The target was a DUF3324 domain-containing protein from Enterococcus, or possibly a single domain of it. The binding site lay mostly along its strands, where exposed backbone sat beside aromatic and other nonpolar side chains.

Target sequence: MKAILIRNSEKESSPNLKLKKAYADQSDGRNVIKANLQNPNASYMFGLTTSVEIYKKETKEPYLSIKKEKIDVAPNTNFDLLVPLEGKKLAPGHYQAVVKGAWKEKRWNLHTDFEITDDASGPIE

Starting design, a 65-residue minibinder: MRKVKEVELKKGRLELYLSKENGKYVLQLIYRRRDGTVITVNPKQEVEREEDAYNFFNLIKRFLQ

Structure prediction before any mutation:
């Protein structure tokens, strides 16, 4: 019984990981896609591996991606994963962000849809 | 963001960057080699209190050494 309790204190229930939204923005003066993740738990997640792929919805073709990165996540936090455009144009249209996460034995495959609009000359009404 | 804390460890330097944005605190941890090249960059993370950033820094410090 004591040995089980000791090992169970090191075995946690899986924390929830949420993909709240994705959107186009700027980081350090460069255009990026941001995918906002939340760790809503009161626990740390050390060594969370993440990757992001952006798809055009109409063609279902991959458009942009970032390599898997290992990150450490604070409790009760949110953060953006950044996908640099690297000189590519992100045309107006409908897109899907797919975020894959891995931590210990837990795996996430999260997605959210987003839209890119051209507002350089104002919206079309 | 400004660097508000750093510590030299055996294989490199752990740096904490912090700013106050829209009434909340945003932290970023960067781990660098001594020549200044980056080993890891964690994403910017939004936390409720300034203390939460320092607690996170101290815990990561213990994991690295």
């Amino acid at each position: 019984m004591k040995a089980i309790l000791i090992r169970n204190s090191e075995k946690e229930s899986s924390p929830n990981l949420k993909l709240k939204k994705a959107y186009a923005d700027q980081s350090d003066g460069r255009n990026v896609i941001k995918a906002n993740l939340q760790n809503p738990n009161a626990s740390y997640m050390f060594g969370l591996t993440t990757s992001v792929e952006i798809y055009k919805k109409e063609t279902k073709e991959p458009y942009l991606s970032i390599k898997k990165e290992k990150i450490d996540v604070a409790p009760n936090t949110n953060f953006d994963l950044l996908v640099p455009l690297e000189g590519k144009k992100l045309a107006p249209g409908h897109y899907q962000a797919v975020v894959k996460g891995a931590w210990k034995e837990k795996r996430w495959n999260l997605h959210t849809d987003f839209e890119i609009t051209d507002d350089a000359s104002g919206p079309i009404e | 963001m400004r660097k508000v804390k750093e510590v030299e460890l055996k294989k490199g330097r752990l740096e904490l960057y912090l700013s106050k944005e829209n009434g909340k605190y945003v932290l970023q941890l960067i781990y660098r080699r001594r020549d200044g090249t980056v080993i890891t960059v964690n994403p910017k993370q939004e936390v409720e209190r300034e203390e939460d950033a320092y607690n996170f820094f101290n815990l990561i410090k213990r994991f690295l050494q």

All structures and outcomes here were predicted by a computer model, and none has been tested in the lab.

At the start, the binder's Asn42, Pro43, Gln45 and Glu46 ran along the target between Ile71 and Phe79. A binder helix added Phe56, Leu59, Ile60 and Phe63, which gathered around the target's Phe46. Each step made one swap in the incumbent, the best design up to that point.

## Step 1: Leucine at 47

Swapping the binder's valine 47 to leucine was neither favored nor disfavored by the calculation. From its strand, valine had only grazed the target's Thr77, whereas the longer leucine rested against it. The closer contact brought no clear advantage, and the starting design remained the incumbent.

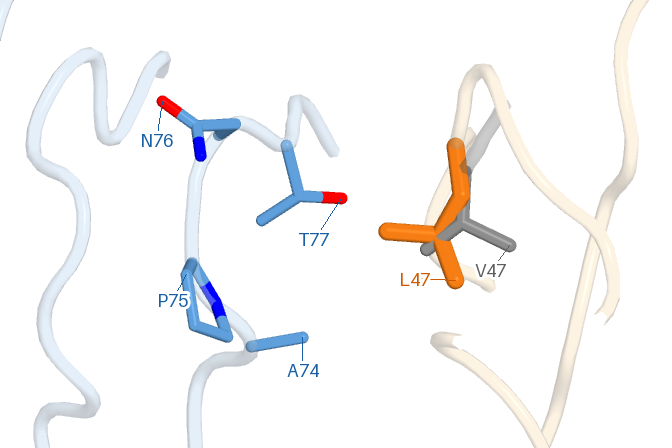
Valine 47 (old side chain, gray) to leucine (new side chain, orange), with the target's Ala74, Pro75, Asn76 and Thr77 in blue. Here and below, any dashes link polar atoms that lie close in one sampled model; the description keeps to bonds found in a majority of the models.

## Step 2: Threonine at 43

Proline 43 to threonine was strongly disfavored. This loop proline had nestled against the target's Ile71 and Phe79, and without it the binder could not be placed reliably. Proline both restrains the backbone and offers a compact nonpolar surface, so the more flexible, polar threonine may have fallen short in either role.

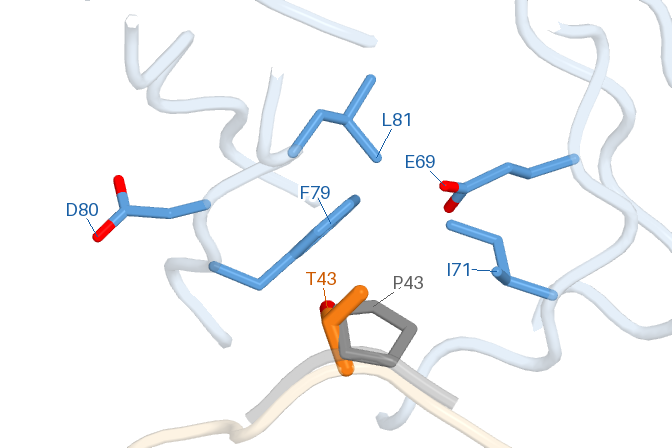
Proline 43 to threonine, among target residues including Ile71 and Phe79.

## Step 3: Serine at 46

The calculation disfavored glutamate 46 to serine. This strand residue had formed hydrogen bonds through its backbone to the target's Thr77 and Asn78, with another from its side chain to Asn78. The variant gave no trustworthy complex, but serine was plausibly too short to supply that side-chain bond.

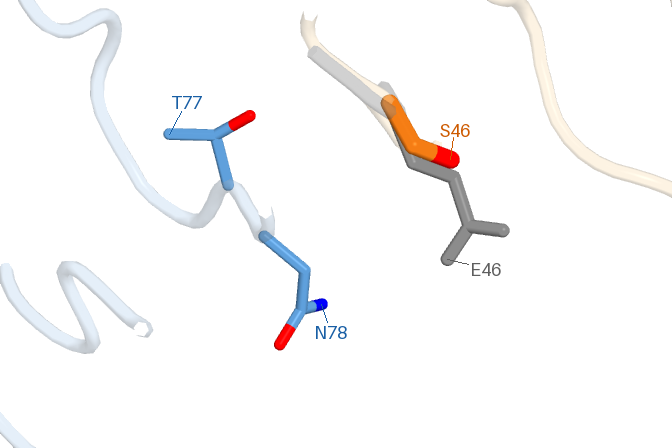
Glutamate 46 to serine, beside the target's Thr77 and Asn78.

## Step 4: Glycine at 44

Changing lysine 44 to glycine was heavily disfavored, and left the binder's position uncertain. The lysine had merely brushed the target's Asn78, Phe79 and Asp80, so lost contacts hardly explained the size of the drop. Glycine may instead have loosened the loop between two binder residues that did engage the target, Pro43 and Gln45.

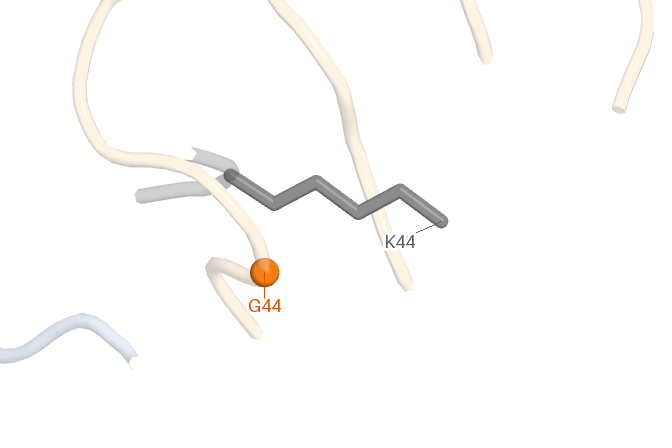
Lysine 44 to glycine, with no target residue near enough to appear.

## Step 5: Tyrosine at 63

The calculation was indifferent to phenylalanine 63 to tyrosine. Near the end of the helix, phenylalanine had leaned on the target's Phe46, while tyrosine, with its added hydroxyl, made no lasting contact. That this cost so little suggested a minor role for the contact. The incumbent kept Phe63.

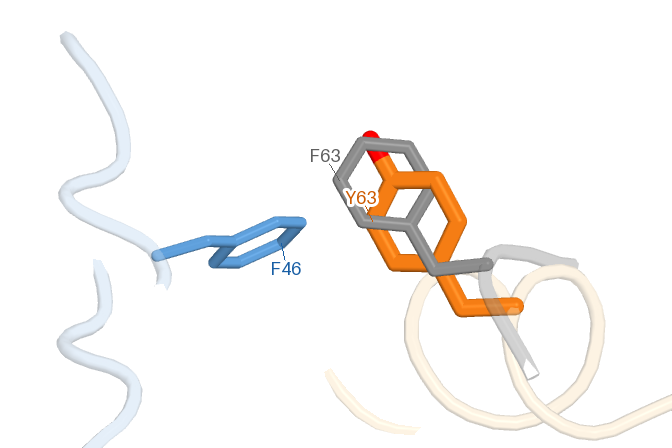
Phenylalanine 63 to tyrosine, next to the target's Phe46.

## Step 6: Histidine at 43

Proline 43 to histidine was disfavored by a wide margin. Where proline had fitted against the target's Ile71 and Phe79, histidine produced no dependable arrangement. A small polar residue and a larger aromatic one had now both fared badly, pointing to a need for proline's particular shape or stiffness.

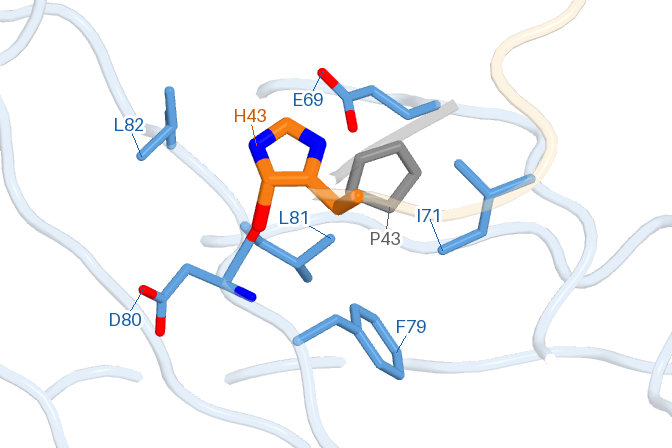
Proline 43 to histidine, with nearby target residues including Ile71, Phe79 and Leu81.

## Step 7: Aspartate at 46

Shortening glutamate 46 to aspartate was strongly disfavored. The charge was unchanged, yet the hydrogen bonds to the target's Thr77 and Asn78 gave way to a complex too uncertain to interpret. Together with serine, this suggested that reach mattered. Aspartate is also poorly suited to strands, which may have added to the penalty.

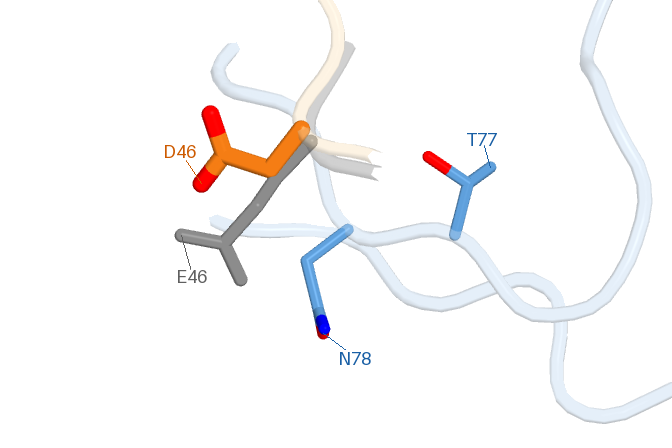
Glutamate 46 to aspartate, alongside the target's Thr77 and Asn78.

## Step 8: Histidine at 42

Asparagine 42 to histidine came out about level with the incumbent. Both versions of this loop residue lay against the target's Asp72 and hydrogen-bonded to its backbone, and histidine also reached Ile71. Either side chain can donate a hydrogen bond, which probably explained the tolerance. Asn42 stayed.

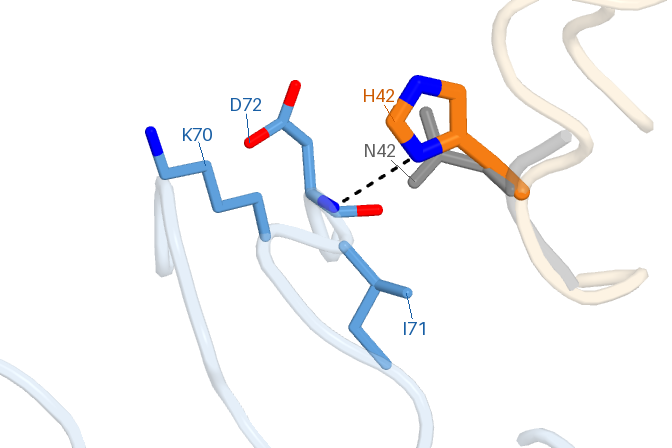
Asparagine 42 to histidine, near the target's Lys70, Ile71 and Asp72.

## Step 9: Glutamate at 41

Valine 41 to glutamate was favored by the calculation and entered the incumbent. Neither residue held a steady contact with the target from this strand position, so the contacts offered no explanation. One possibility was a longer-range attraction between the new negative charge and the target's Lys68 or Lys70.

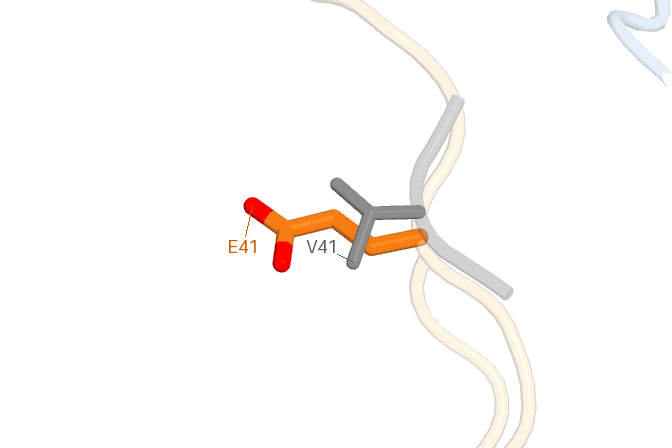
Valine 41 to glutamate, with no target residue within drawing range.

## Step 10: Leucine at 47, alongside Glu41

With Glu41 in place, valine 47 to leucine was favored and was carried forward. Both side chains only skimmed the target from Ala74 to Thr77, leaving the source of the gain unclear. The same swap had been neutral in step 1, a reminder that a substitution's predicted value can depend on the rest of the sequence.

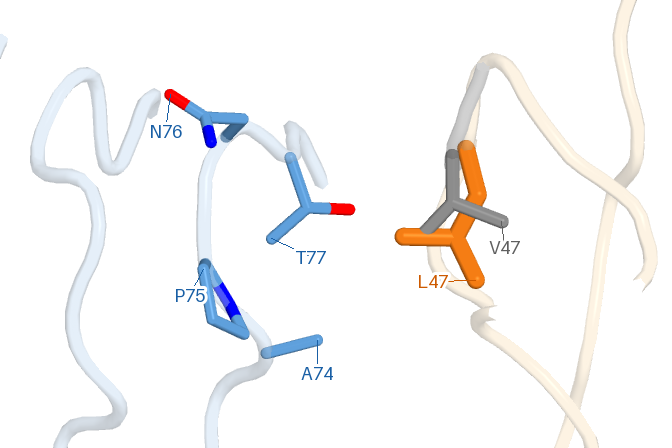
Valine 47 to leucine, shown with the target's Ala74, Pro75, Asn76 and Thr77.

## Step 11: Histidine at 56

The calculation strongly disfavored phenylalanine 56 to histidine. From the helix, phenylalanine had pressed against the target's Tyr44, Phe46, Asp72, Val73 and Ala74. Histidine lost Phe46 and Val73 but formed a hydrogen bond to the backbone of Asp72, while the binder's Gln45 picked up contact with the target's Phe79. These additions apparently could not make up for a larger, less polar ring.

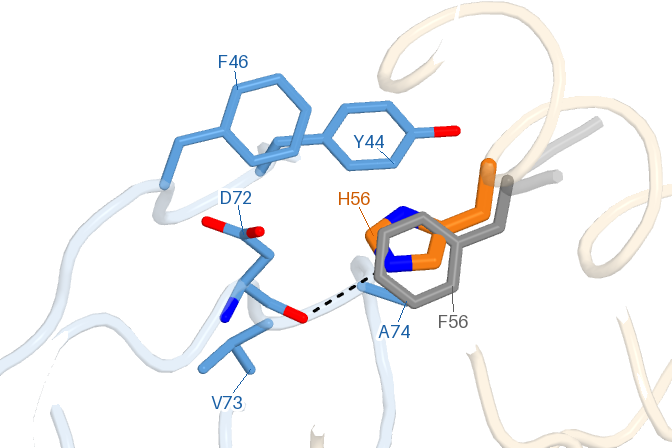
Phenylalanine 56 to histidine, amid the target's Tyr44, Phe46, Asp72, Val73 and Ala74.

## Step 12: Glutamate at 56

Phenylalanine 56 to glutamate was also heavily disfavored, with no reliable placement of the binder. In the old arrangement, glutamate would have put a negative charge on a largely nonpolar patch, close to the target's own Asp72. Both the missing ring and charge repulsion were plausible causes.

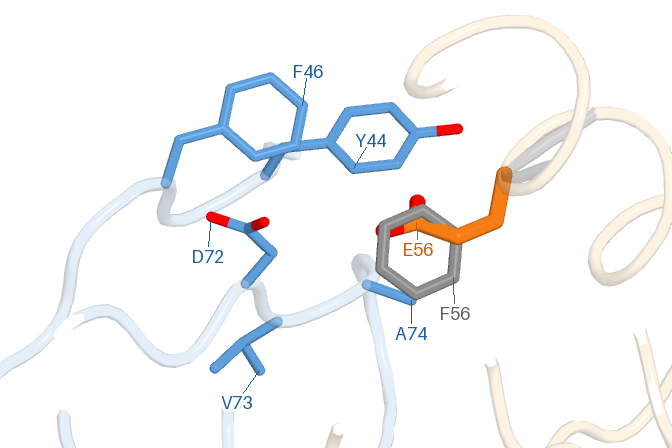
Phenylalanine 56 to glutamate, overlaid on the earlier design's pose, with the target's Tyr44, Phe46 and Asp72 to Ala74.

## Step 13: Methionine at 59

The swap of leucine 59 to methionine was favored, giving a new incumbent. Both helix residues sat against the target's Tyr44 and Phe46. Since the partners were the same, the gain may have come from fit: methionine is unbranched and flexible, and its sulfur tends to interact well with aromatic rings.

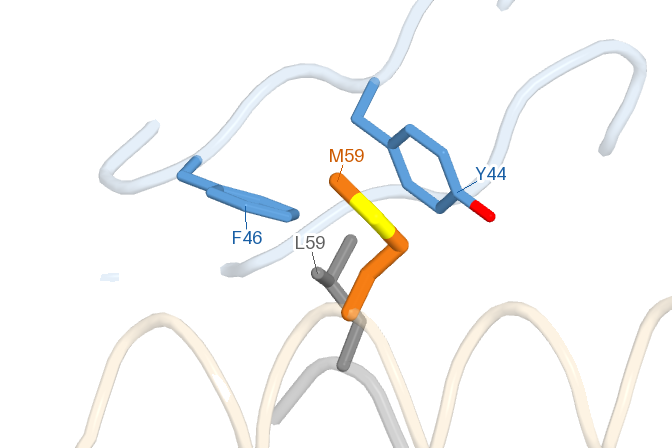
Leucine 59 to methionine, by the target's Tyr44 and Phe46.

## Step 14: Phenylalanine at 47

Enlarging leucine 47 to phenylalanine was sharply disfavored. Leucine's light touch along the target from Ala74 to Thr77 became a firmer contact with Ala74 alone. That did not obviously account for so large a loss, though the rigid ring may have been too bulky for a spot that accepted valine and leucine.

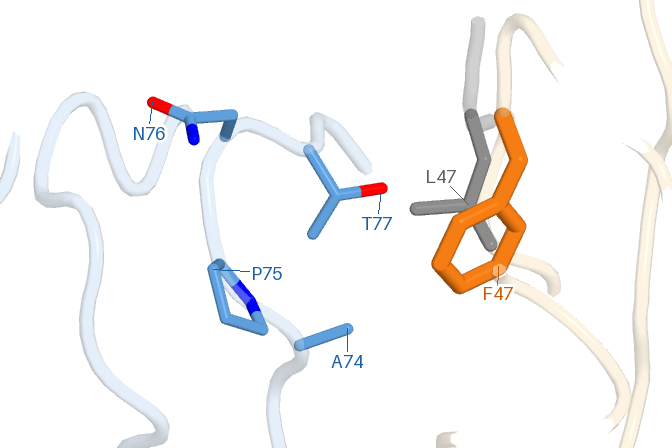
Leucine 47 to phenylalanine, near the target's Ala74, Pro75, Asn76 and Thr77.

## Step 15: Phenylalanine at 59

Methionine 59 to phenylalanine was disfavored by the calculation. The ring still met the target's Tyr44 but no longer reached Phe46, whereas leucine and methionine had each touched both. Bridging the two aromatic residues seemed to count for more than being aromatic, and Met59 stayed.

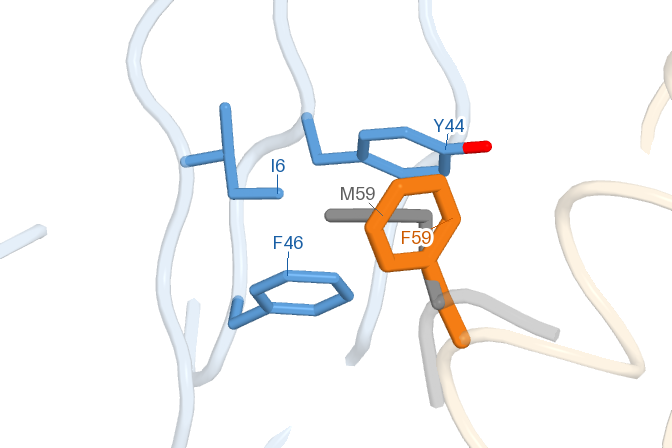
Methionine 59 to phenylalanine, with the target's Ile6, Tyr44 and Phe46.

## Step 16: Alanine at 56

Trimming phenylalanine 56 to alanine was strongly disfavored. In this incumbent, the ring had covered the target's Tyr44, Asp72, Val73 and Ala74. Alanine retained only Tyr44, to which its backbone also formed a hydrogen bond. Contacts with the target's Thr77 shifted too: the binder's Gln45 gained a hydrogen bond, Leu47 settled against it, and Glu46 lost its backbone bond. The ring may therefore have helped seat the wider interface.

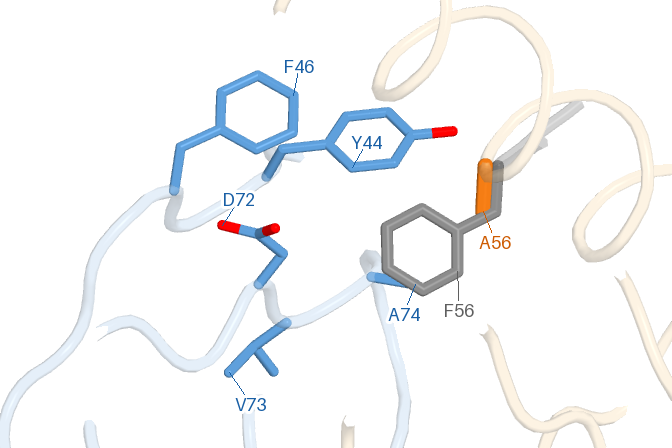
Phenylalanine 56 to alanine, facing the target's Tyr44, Phe46, Asp72, Val73 and Ala74.

## The resulting design

The best design was the incumbent from step 13, carrying Glu41, Leu47 and Met59. The calculation favored it over the start by a large margin and predicted its interface with confidence.

Final sequence: MRKVKEVELKKGRLELYLSKENGKYVLQLIYRRRDGTVITENPKQELEREEDAYNFFNMIKRFLQ

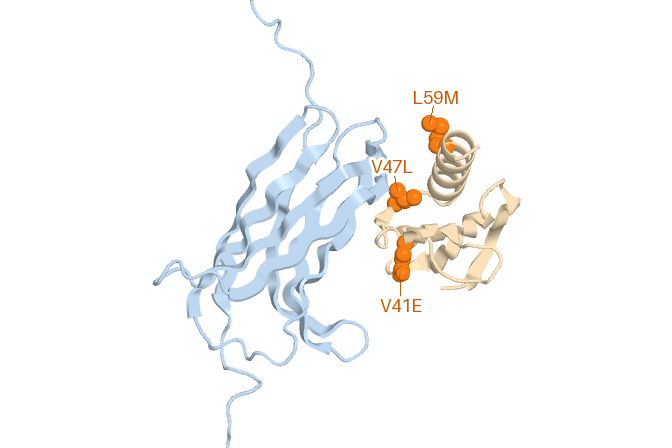
The whole final complex, with the target in pale blue, the binder in pale orange and side chains that differ from the start as orange spheres.

## What this target wanted

On the binder's helix, the predictions favored nonpolar side chains shaped to the patch around the target's Tyr44 and Phe46. Position 56 called for a large hydrophobic ring, with polar, charged and small replacements all faring much worse. Position 59 did best with flexible methionine spanning both target aromatics. Ile60, never varied, touched the target's Phe46 and Asp72, while position 63 accepted phenylalanine or tyrosine.

Along the binder's loop and strand, the predictions favored proline at 43, against the target's Ile71 and Phe79, flanked by hydrogen-bonding residues. Asparagine or histidine at 42 served the backbone of the target's Asp72, and the unvaried Gln45 bonded to the backbone of both Asp72 and Ala74. Glutamate at 46 paired with the target strand at Asn78 and reached that residue with its side chain as well.

At the margins, the calculation preferred glutamate at 41, whose backbone bonded to the target's Lys68 in the final model, and, in its company, leucine at 47. The changes to avoid, by these predictions, were replacing Pro43 or Phe56, shortening Glu46, putting glycine at 44, and placing phenylalanine at 47 or 59.